# Side-chain changes in an antibody Fv modelled against a DUF951 protein

A tyrosine on a helix, enclosed by both antibody chains, marks the site examined here on a DUF951 domain-containing protein from Erysipelotrichales. All structures and outcomes below are computed, not measured, and real binding may differ.

Target sequence: MMKMRIQVIEPQNIKECGICKAKDEWIKDVNVRGIKGIYCLKCDTLTMFNKMPSKYVYQAFKEETEKIRNTYLVKQNDKIK

Starting Fv: VH: QVQLQESGPGLVKPSETLSLTCTVSGFSASSYIIHWVRQAPGKGLEWLGVILTSGSADYNTPFTSRLTISVDTSKNQFSLKLSSVTAADTAVYYCARLHDFLFDHWGQGTLVTVSS VL: EIVLTQSPDFQSVTPKEKVTITCRASQSVYQVLHWYQQKPDQSPKLLIKHLTTLESGIPSRFSGSGSGTDFTLTINSLEAEDAATYYCQQVFDEPLTFGQGTKLEIK

Predicted starting complex, target first:
């Protein structure tokens, strides 16, 4: 669980995760300094376009997707309450 | 207060090893990526390499055979060693901390002159 | 390797004039492009980070613009203390690279 999965594809509109096929609320657009990615909350997969991210890009996206995941976990706990 | 400070001998003889220390404070050496950059007199800025939080280092292509970057986390110190130096290695050497795609803090720089 | 090419290499300018310095990247660096100012015998000083964001304490006469591969540093009304060498830098991919520098002198 410590490493986020990376998928690299050609630019296209993404409506579902290419790995686990999750849709809608599971799919989050992520933009870090103009670099686009699509994050799947269900399977912790980041989809990038055209090429593998550098170590600097990866680290920045990992920080951003961790924030997204933590926000989601808080919302899930509030729903149970 | 984040600070980085380079130190080492100001004069190194040709063919010997240039050895520098970057001492950091206000953060743990184990928590941040540190880069080394140099600038020869009258010239531009040149990236030398990086050490990751894992302790793994990457070097700019011209320096892969001569450059070693390391860390001693117990001393909050980073080290740079450049072997087989020539006059072309005369430069001001900087260490810098990376955060958010940015060198957010630089050391003051230390001049190293390679001369007989 | 991502090559950053600055233009011009050198410019002699009159105070109060608008100065434009360009930086062209050999491939996209997105918004991961920074501008530094360096005065003689000093360390580089960050002016503009992430393409357009002015660093704290930097006068508003400095601005950055551009996208992807073409970037511009603008000094809207040049002051005498702006005589310096200016560098662009990318931190998108290794090797990290700087532009060759643009030296500004005051007439």
């Amino acid at each position: 669980m410590m490493k986020m999965r990376i998928q690299v594809i050609e630019p296209q509109n993404i409506k579902e995760c290419g790995i686990c096929k999750a849709k809608d609320e599971w799919i989050k657009d992520v933009n870090v300094r103009g670099i686009k990615g699509i994050y799947c909350l269900k399977c912790d997969t980041l989809t990038m376009f055209n090429k593998m991210p550098s170590k600097y890009v990866y680290q920045a996206f990992k920080e951003e997707t961790e924030k997204i995941r933590n926000t989601y976990l808080v919302k899930q706990n509030d729903k149970i309450k | 207060q984040v600070q980085l400070q380079e130190s080492g001998p100001g004069l190194v003889k040709p063919s010997e090893t240039l050895s520098l220390t970057c001492t950091v404070s206000g953060f743990s050496a184990s928590s941040y990526i540190i880069h080394w950059v140099r600038q020869a007199p009258g010239k531009g800025l040149e990236w030398l390499g990086v050490i990751l939080t894992s302790g793994s280092a990457d070097y700019n292509t011209p320096f892969t055979s001569r450059l070693t970057i390391s860390v001693d986390t117990s001393k909050n110190q980073f080290s740079l060693k450049l072997s087989s130096v020539t006059a072309a290695d005369t430069a001001v050497y900087y260490c810098a901390r990376l955060h958010d795609f940015l060198f957010d803090h630089w050391g003051q720089g230390t001049l190293v002159t390679v001369s007989s | 390797e991502i090559v950053l090419t600055q233009s011009p290499d050198f410019q002699s300018v009159t105070p109060k004039e608008k100065v434009t310095i360009t930086c062209r990247a050999s491939q996209s660096v997105y918004q991961v492009l920074h501008w530094y100012q360096q005065k003689p015998d000093q360390s580089p000083k960050l002016l503009i980070k992430h393409l357009t964001t002015l660093e704290s304490g930097i006068p508003s006469r400095f601005s950055g613009s551009g996208s992807g591969t073409d970037f511009t540093l603008t000094i809207n009304s040049l002051e005498a203390e702006d005589a310096a060498t200016y560098y662009c830098q990318q931190v998108f991919d290794e090797p990290l690279t700087f532009g060759q520098g643009t030296k500004l002198e005051i007439k």

Numbering is sequential along each chain. Binder residues are labelled VH or VL, and unlabelled residues belong to the target. At the start, Tyr56 lies against VH His35, VH Leu98, VH Phe101, VL Glu94 and VL Leu96. Lys55 forms salt bridges with VH Asp58 and VL Glu94, while Arg33, in a target loop, pairs with VH Asp100. Each round modifies the working design, the best so far, and is compared with it. Changes carry forward only where stated.

## Round 1

VH Phe101Tyr + VL Gln31Glu + VL His50Glu is predicted to impair binding. All three original residues touch Arg33, and VH Phe101 also covers Val32, Tyr56, Val57 and Ala60. The variant cannot be placed reliably. Acids near an arginine look attractive, but they may repel VH Asp100, or the added hydroxyl may suit the nonpolar patch poorly.

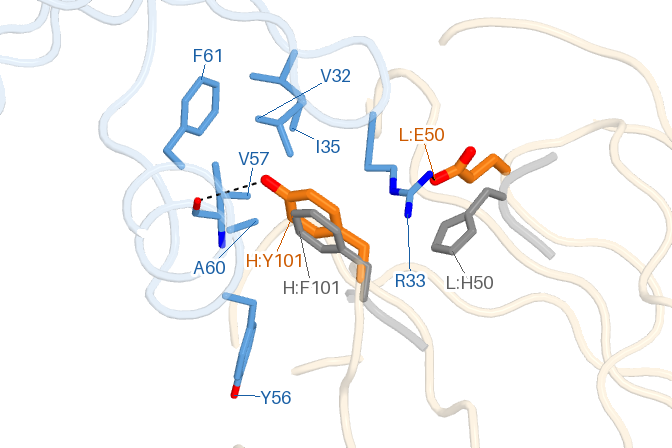
VH Phe101Tyr + VL His50Glu, with old side chains gray, new ones orange and target residues, including Arg33 and Tyr56, blue. Dashes in these pictures mark polar contacts in a single prediction; the text counts only contacts that most of the models share.

## Round 2

For VH Ile33Asn, the predicted binding outlook is neutral. The CDR-H1 isoleucine has no stable target contact, and the asparagine's placement is uncertain. With little to lose at this position, the result is unsurprising, and the starting design stays.

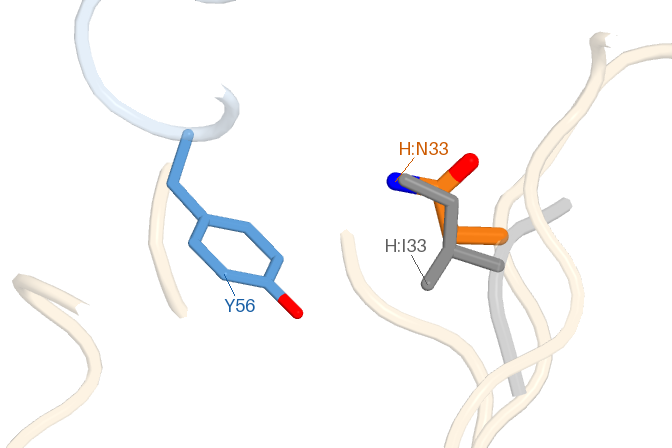
VH Ile33Asn beside target Tyr56.

## Round 3

When introduced together, VH Ile33Asn + VH His35Ala + VL Asp93Gly improve predicted binding and are carried forward. VH Asn33 and VH Thr53 now hydrogen-bond to Gln59. VH Ala35 gives up the histidine's contact with Tyr56, and VL Gly93 only grazes Ser54, where the aspartate had packed.

Tyr56 gains VH Val50 and VH Leu52 as neighbours, while losing VL Leu96 and its hydrogen bond to VL Glu94. The helix may be settling differently between the chains, but no single change can be credited.

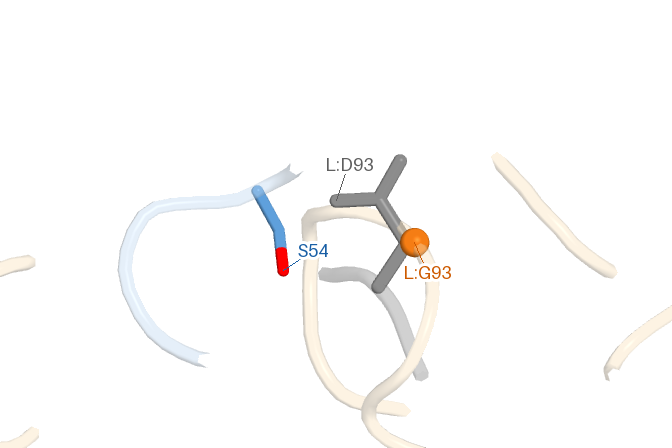
VL Asp93Gly beside target Ser54.

## Round 4

VH Asn33Trp merits a look because it is expected to weaken binding. It removes the amide that bonds to Gln59, and no dependable pose emerges. Since isoleucine and asparagine performed alike earlier, the bulk of the indole is a likelier cause than the missing bond.

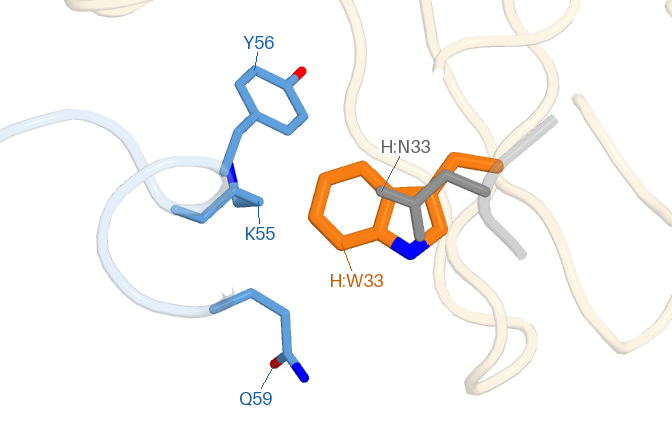
VH Asn33Trp with target Lys55, Tyr56 and Gln59.

## Round 5

For VH Asn33Arg, the computed binding outlook is strongly negative. The short partner of Gln59 is again replaced, and the new contacts are unresolved. Arginine may be too long for this position, and it brings positive charge toward a site that already presents Lys55.

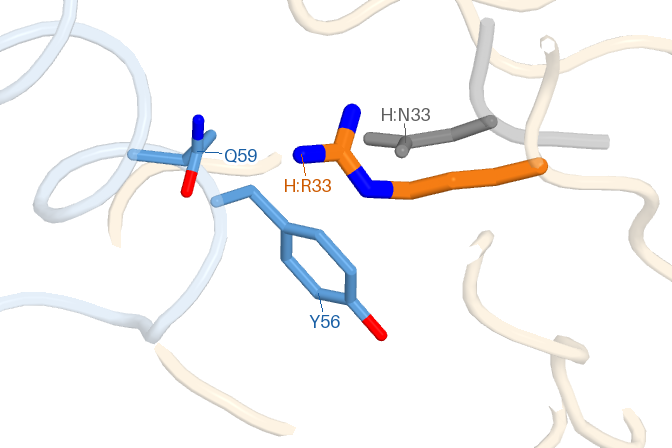
VH Asn33Arg with target Tyr56 and Gln59.

## Round 6

Introduced into the working design, VL Leu51Ala lowers predicted binding. This CDR-L2 leucine has no persistent contact with the target, and the variant's pose is uncertain, so contacts do not explain the loss. The leucine might support the loop that holds VL His50 against Arg33.

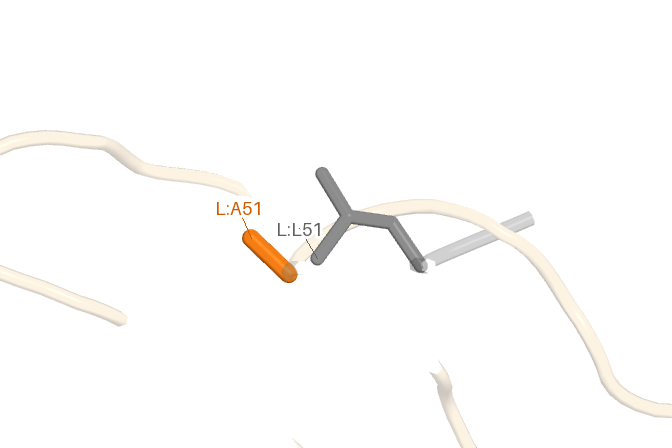
VL Leu51Ala, with no target residue near enough to be drawn.

## Round 7

VH Leu98Phe + VL Val32Leu + VL Val91Tyr is of interest for a large predicted loss of binding. VH Leu98 and VL Val91 both rest against Tyr56, while VL Val32 brushes Arg33 and Ile35. Every replacement is larger, which suggests crowding around the tyrosine, although there is no trustworthy structure to confirm it.

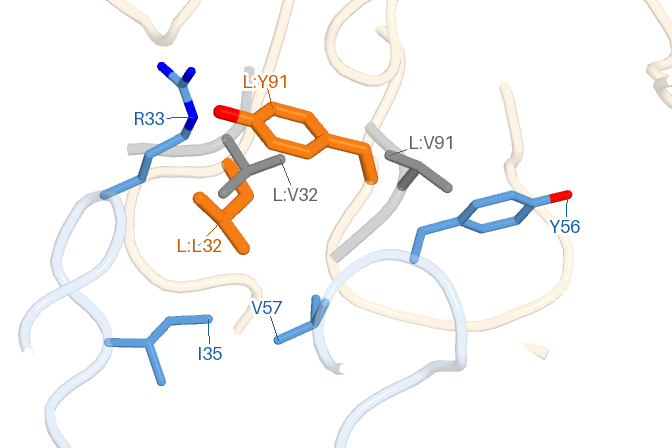
VL Val91Tyr + VL Val32Leu with target Arg33, Ile35, Tyr56 and Val57.

## Round 8

For VH Asn33Trp + VL Tyr30Leu + VL Phe92Asn, the modelled binding outlook is strongly negative. In the working design, VL Tyr30 lies on Gly34 and Ile35, and VL Phe92 on Ile35 and Val57. The new arrangement is undetermined. The tryptophan is already unfavorable alone, and removing both rings from Ile35 plausibly adds to the cost.

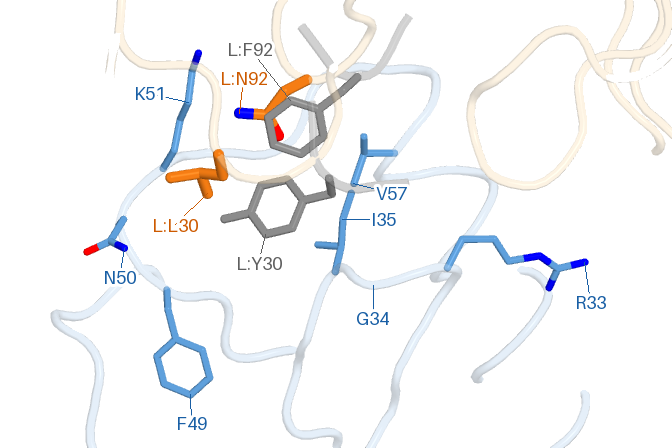
VL Phe92Asn + VL Tyr30Leu with target residues including Gly34, Ile35 and Val57.

## Round 9

Placed in CDR-L1, VL Gln27Trp reduces predicted binding. The glutamine's hydrogen bond to Lys51 gives way to packing against the same lysine. VL Tyr30 and VL Phe92 pick up Asn50, and the latter also reaches Pro53, but VL Phe92 leaves Val57 and VL Glu94 leaves Tyr56. The added loop contacts apparently do not repay the lost bond and helix packing.

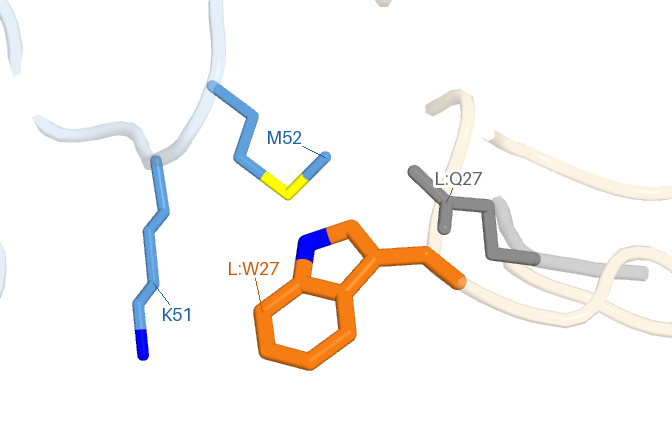
VL Gln27Trp with target Lys51 and Met52.

## Round 10

VL Gln31Glu + VL Val91Asn + VL Glu94Asp deserves attention because it is predicted to impair binding. VL Glu31 keeps the backbone bond to Arg33, and VL Asn91 adds a backbone hydrogen bond to Ser54. VL Asp94 retains the Lys55 salt bridge but no longer reaches Tyr56.

On the other chain, VH Asn33 and VH Thr53 release Gln59, and VH Leu52 leaves Lys55. These losses may outweigh the local gains.

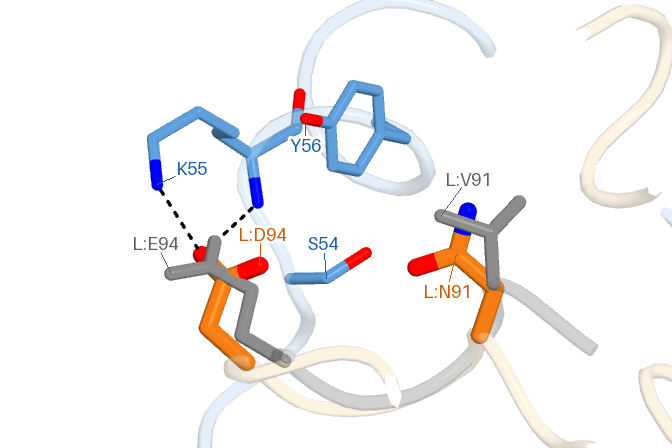
VL Glu94Asp + VL Val91Asn with target Ser54, Lys55 and Tyr56.

## Round 11

For VH Phe101Leu + VL Gln31Ser + VL Val32Ser, the predicted binding outlook is negative. VH Leu101 holds Tyr56 and Val57 but gives up Val32, Arg33 and Ala60. VL Ser31 lacks the earlier backbone bond to Arg33, both serines only skim the target, and VL Tyr30 slips off Ile35. Shrinking three side chains together may leave the Arg33 region too thinly covered.

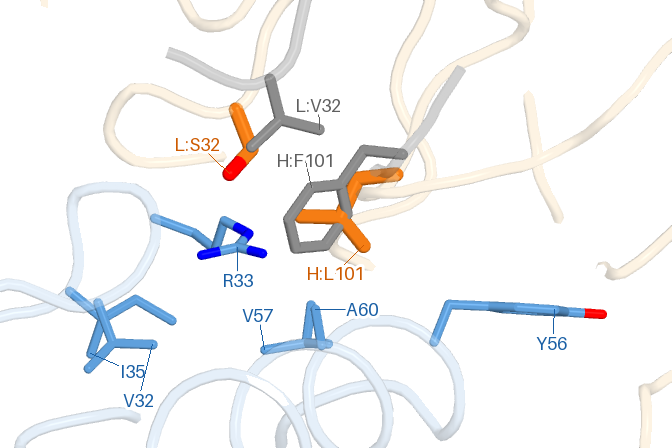
VH Phe101Leu + VL Val32Ser with target residues including Arg33, Tyr56 and Val57.

## Round 12

When introduced together, VH Asn33Thr + VH Thr53Asn + VL Gln31Asn sharply reduce predicted binding. The original VH residues both bond to Gln59, and VL Gln31 lies along Arg33. All replacements remain polar and neutral, so altered reach or shape may matter, but the model is too uncertain to locate the cause.

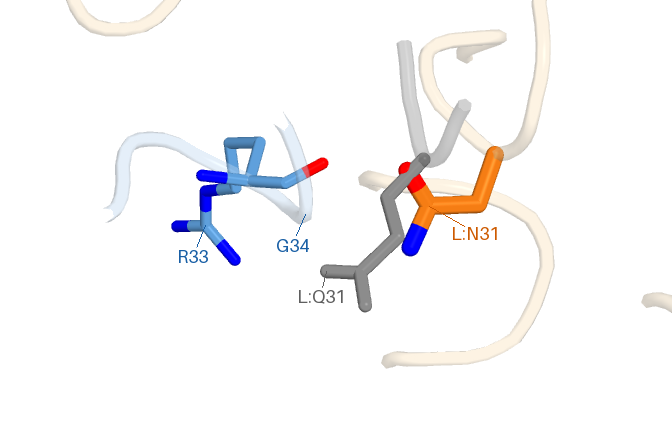
VL Gln31Asn with target Arg33 and Gly34.

## Round 13

VH Leu52Asp + VL Tyr30Trp + VL His50Asp is notable for a steep drop in expected binding. Beforehand, VH Leu52 contacts Lys55 and Tyr56, VL Tyr30 covers Gly34 and Ile35, and VL His50 packs and hydrogen-bonds with Arg33. The variant has no reliable pose. Short acids may sacrifice packing without forming salt bridges, and the larger ring may fit poorly.

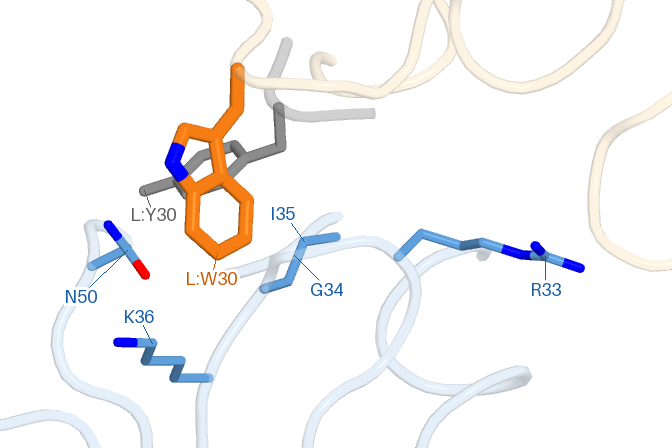
VL Tyr30Trp, laid onto the working design's pose, with target residues including Gly34, Ile35 and Asn50.

## Round 14

For VL Tyr30His + VL Phe92Leu + VL Glu94Asp, the computed binding outlook is positive, and all three enter the working design. VL His30 has only a light touch where the tyrosine packed. VL Leu92 keeps Ile35 but loses Val57, and VL Asp94 keeps Ser54 and the Lys55 salt bridge but loses Tyr56.

VH Asp58 gains Tyr56, and VL Val32 replaces VL Gln31 against Arg33. These mostly thinner contacts do not readily explain the improvement.

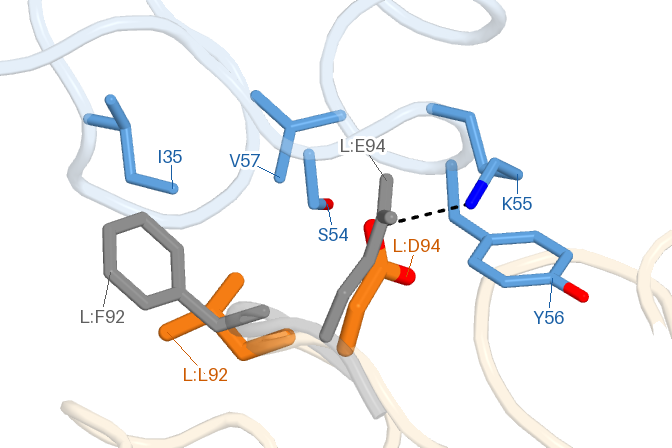
VL Glu94Asp + VL Phe92Leu with target residues including Ile35, Ser54 and Lys55.

## Round 15

Applied to this design, VH Phe101Leu + VL His30Tyr + VL Leu92Phe improves predicted binding and is retained. The restored VL rings both meet Ile35 and Asn50, and VL Phe92 adds Pro53 and a backbone-to-backbone bond with Ser54. VH Leu101 confines itself to Tyr56 and Val57, while VL Val91 bonds to Ser54 and VL Leu96 returns to Tyr56.

The smaller CDR-H3 residue may let CDR-L3 seat more closely. The same leucine accompanied a loss in round 11, so it cannot be judged apart from its partners.

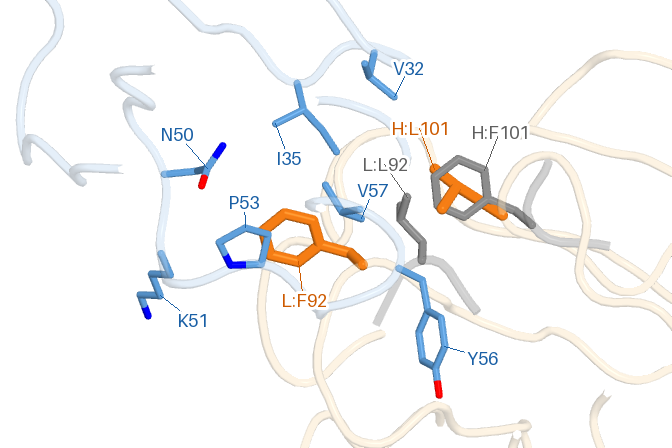
VL Leu92Phe + VH Phe101Leu with target residues including Ile35, Asn50, Pro53 and Tyr56.

## Round 16

VH Leu101Arg is worth noting because it is predicted to impair binding severely. The leucine sits against Tyr56 and Val57, whereas the arginine cannot be positioned with confidence. A likely reason is the cost of burying a long, charged side chain on a nonpolar patch close to Arg33.

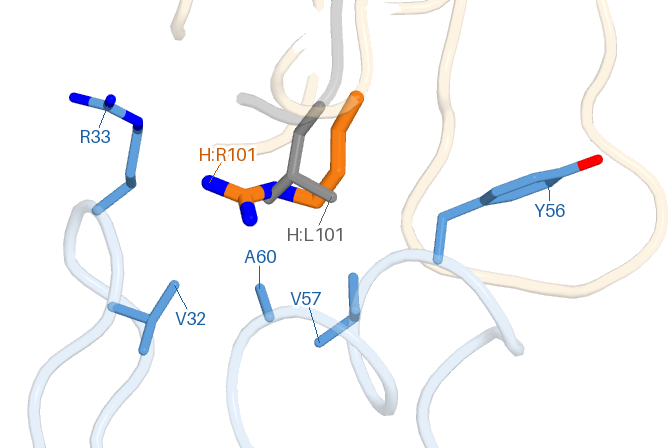
VH Leu101Arg with target Val32, Arg33, Tyr56, Val57 and Ala60.

## Round 17

For VL Gln31Glu + VL Val91Asn + VL Phe92Leu, the modelled binding outlook is negative. VL Glu31 gains a backbone bond to Arg33, and VL Asn91 adds a hydrogen bond to Ser54. However, VL Leu92 loses Asn50 and Pro53, VL Tyr30 loses Asn50, VH Thr53 releases Gln59, and VH Asp58 leaves Tyr56. The new polar contacts seem insufficient to offset the lost packing.

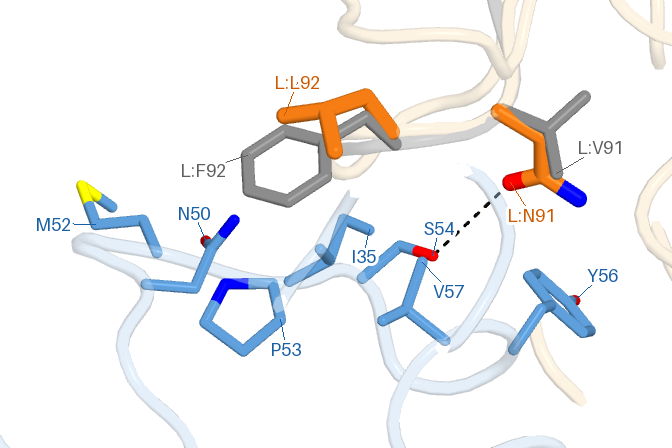
VL Phe92Leu + VL Val91Asn with target residues including Asn50, Pro53, Ser54 and Tyr56.

## Round 18

When introduced alone, VH Ala35His improves predicted binding and is kept. The restored histidine packs against Tyr56, which alanine does not steadily reach. VH Leu52 shifts from Tyr56 to Lys55, VH Val50 leaves Tyr56, and VH Asn33 loses its bond to Gln59. Filling the space beside the tyrosine appears to be worth more than those contacts.

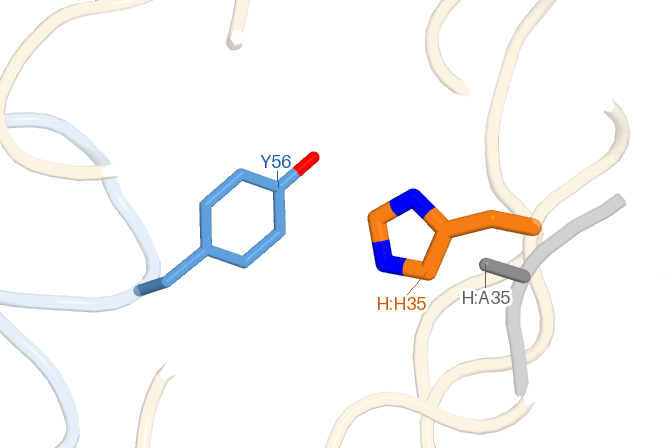
VH Ala35His beside target Tyr56.

## The resulting design and what the target favors

The best design overall is that of round 18, which differs from the start by VH Ile33Asn + VH Phe101Leu + VL Asp93Gly + VL Glu94Asp. Its predicted binding is far better than the start's, and its interface is modelled with confidence.

Final Fv: VH: QVQLQESGPGLVKPSETLSLTCTVSGFSASSYNIHWVRQAPGKGLEWLGVILTSGSADYNTPFTSRLTISVDTSKNQFSLKLSSVTAADTAVYYCARLHDLLFDHWGQGTLVTVSS VL: EIVLTQSPDFQSVTPKEKVTITCRASQSVYQVLHWYQQKPDQSPKLLIKHLTTLESGIPSRFSGSGSGTDFTLTINSLEAEDAATYYCQQVFGDPLTFGQGTKLEIK

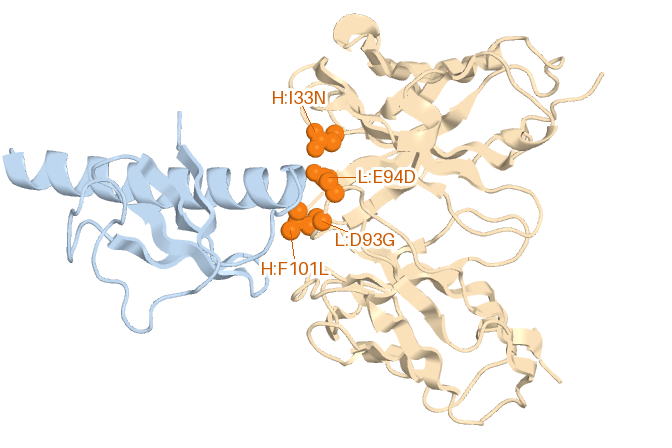
The final complex, with the target pale blue, the binder pale orange and side chains that differ from the start as orange spheres.

The predictions favor a pocket of moderately sized side chains around Tyr56: VH His35, VH Leu98, VH Leu101 and VL Val91. Acids meet the flanking charges, with VH Asp58 and VL Asp94 at Lys55 and VH Asp100 at Arg33. Those basic residues also receive packing, from VH Leu52 at the lysine and from VL Gln31 and VL His50 at the arginine. Aromatic VL Tyr30 and VL Phe92 cover Ile35 and Asn50, while CDR-L3 makes backbone hydrogen bonds with Ser54.

Single changes argue against tryptophan or arginine at VH 33, arginine at VH 101, tryptophan at VL 27, and alanine at VH 35 or VL 51. With less certainty, combined changes argue against enlarging the residues around Tyr56, shrinking several Arg33 contacts at once, or replacing packing residues with acids simply because a positive charge is nearby.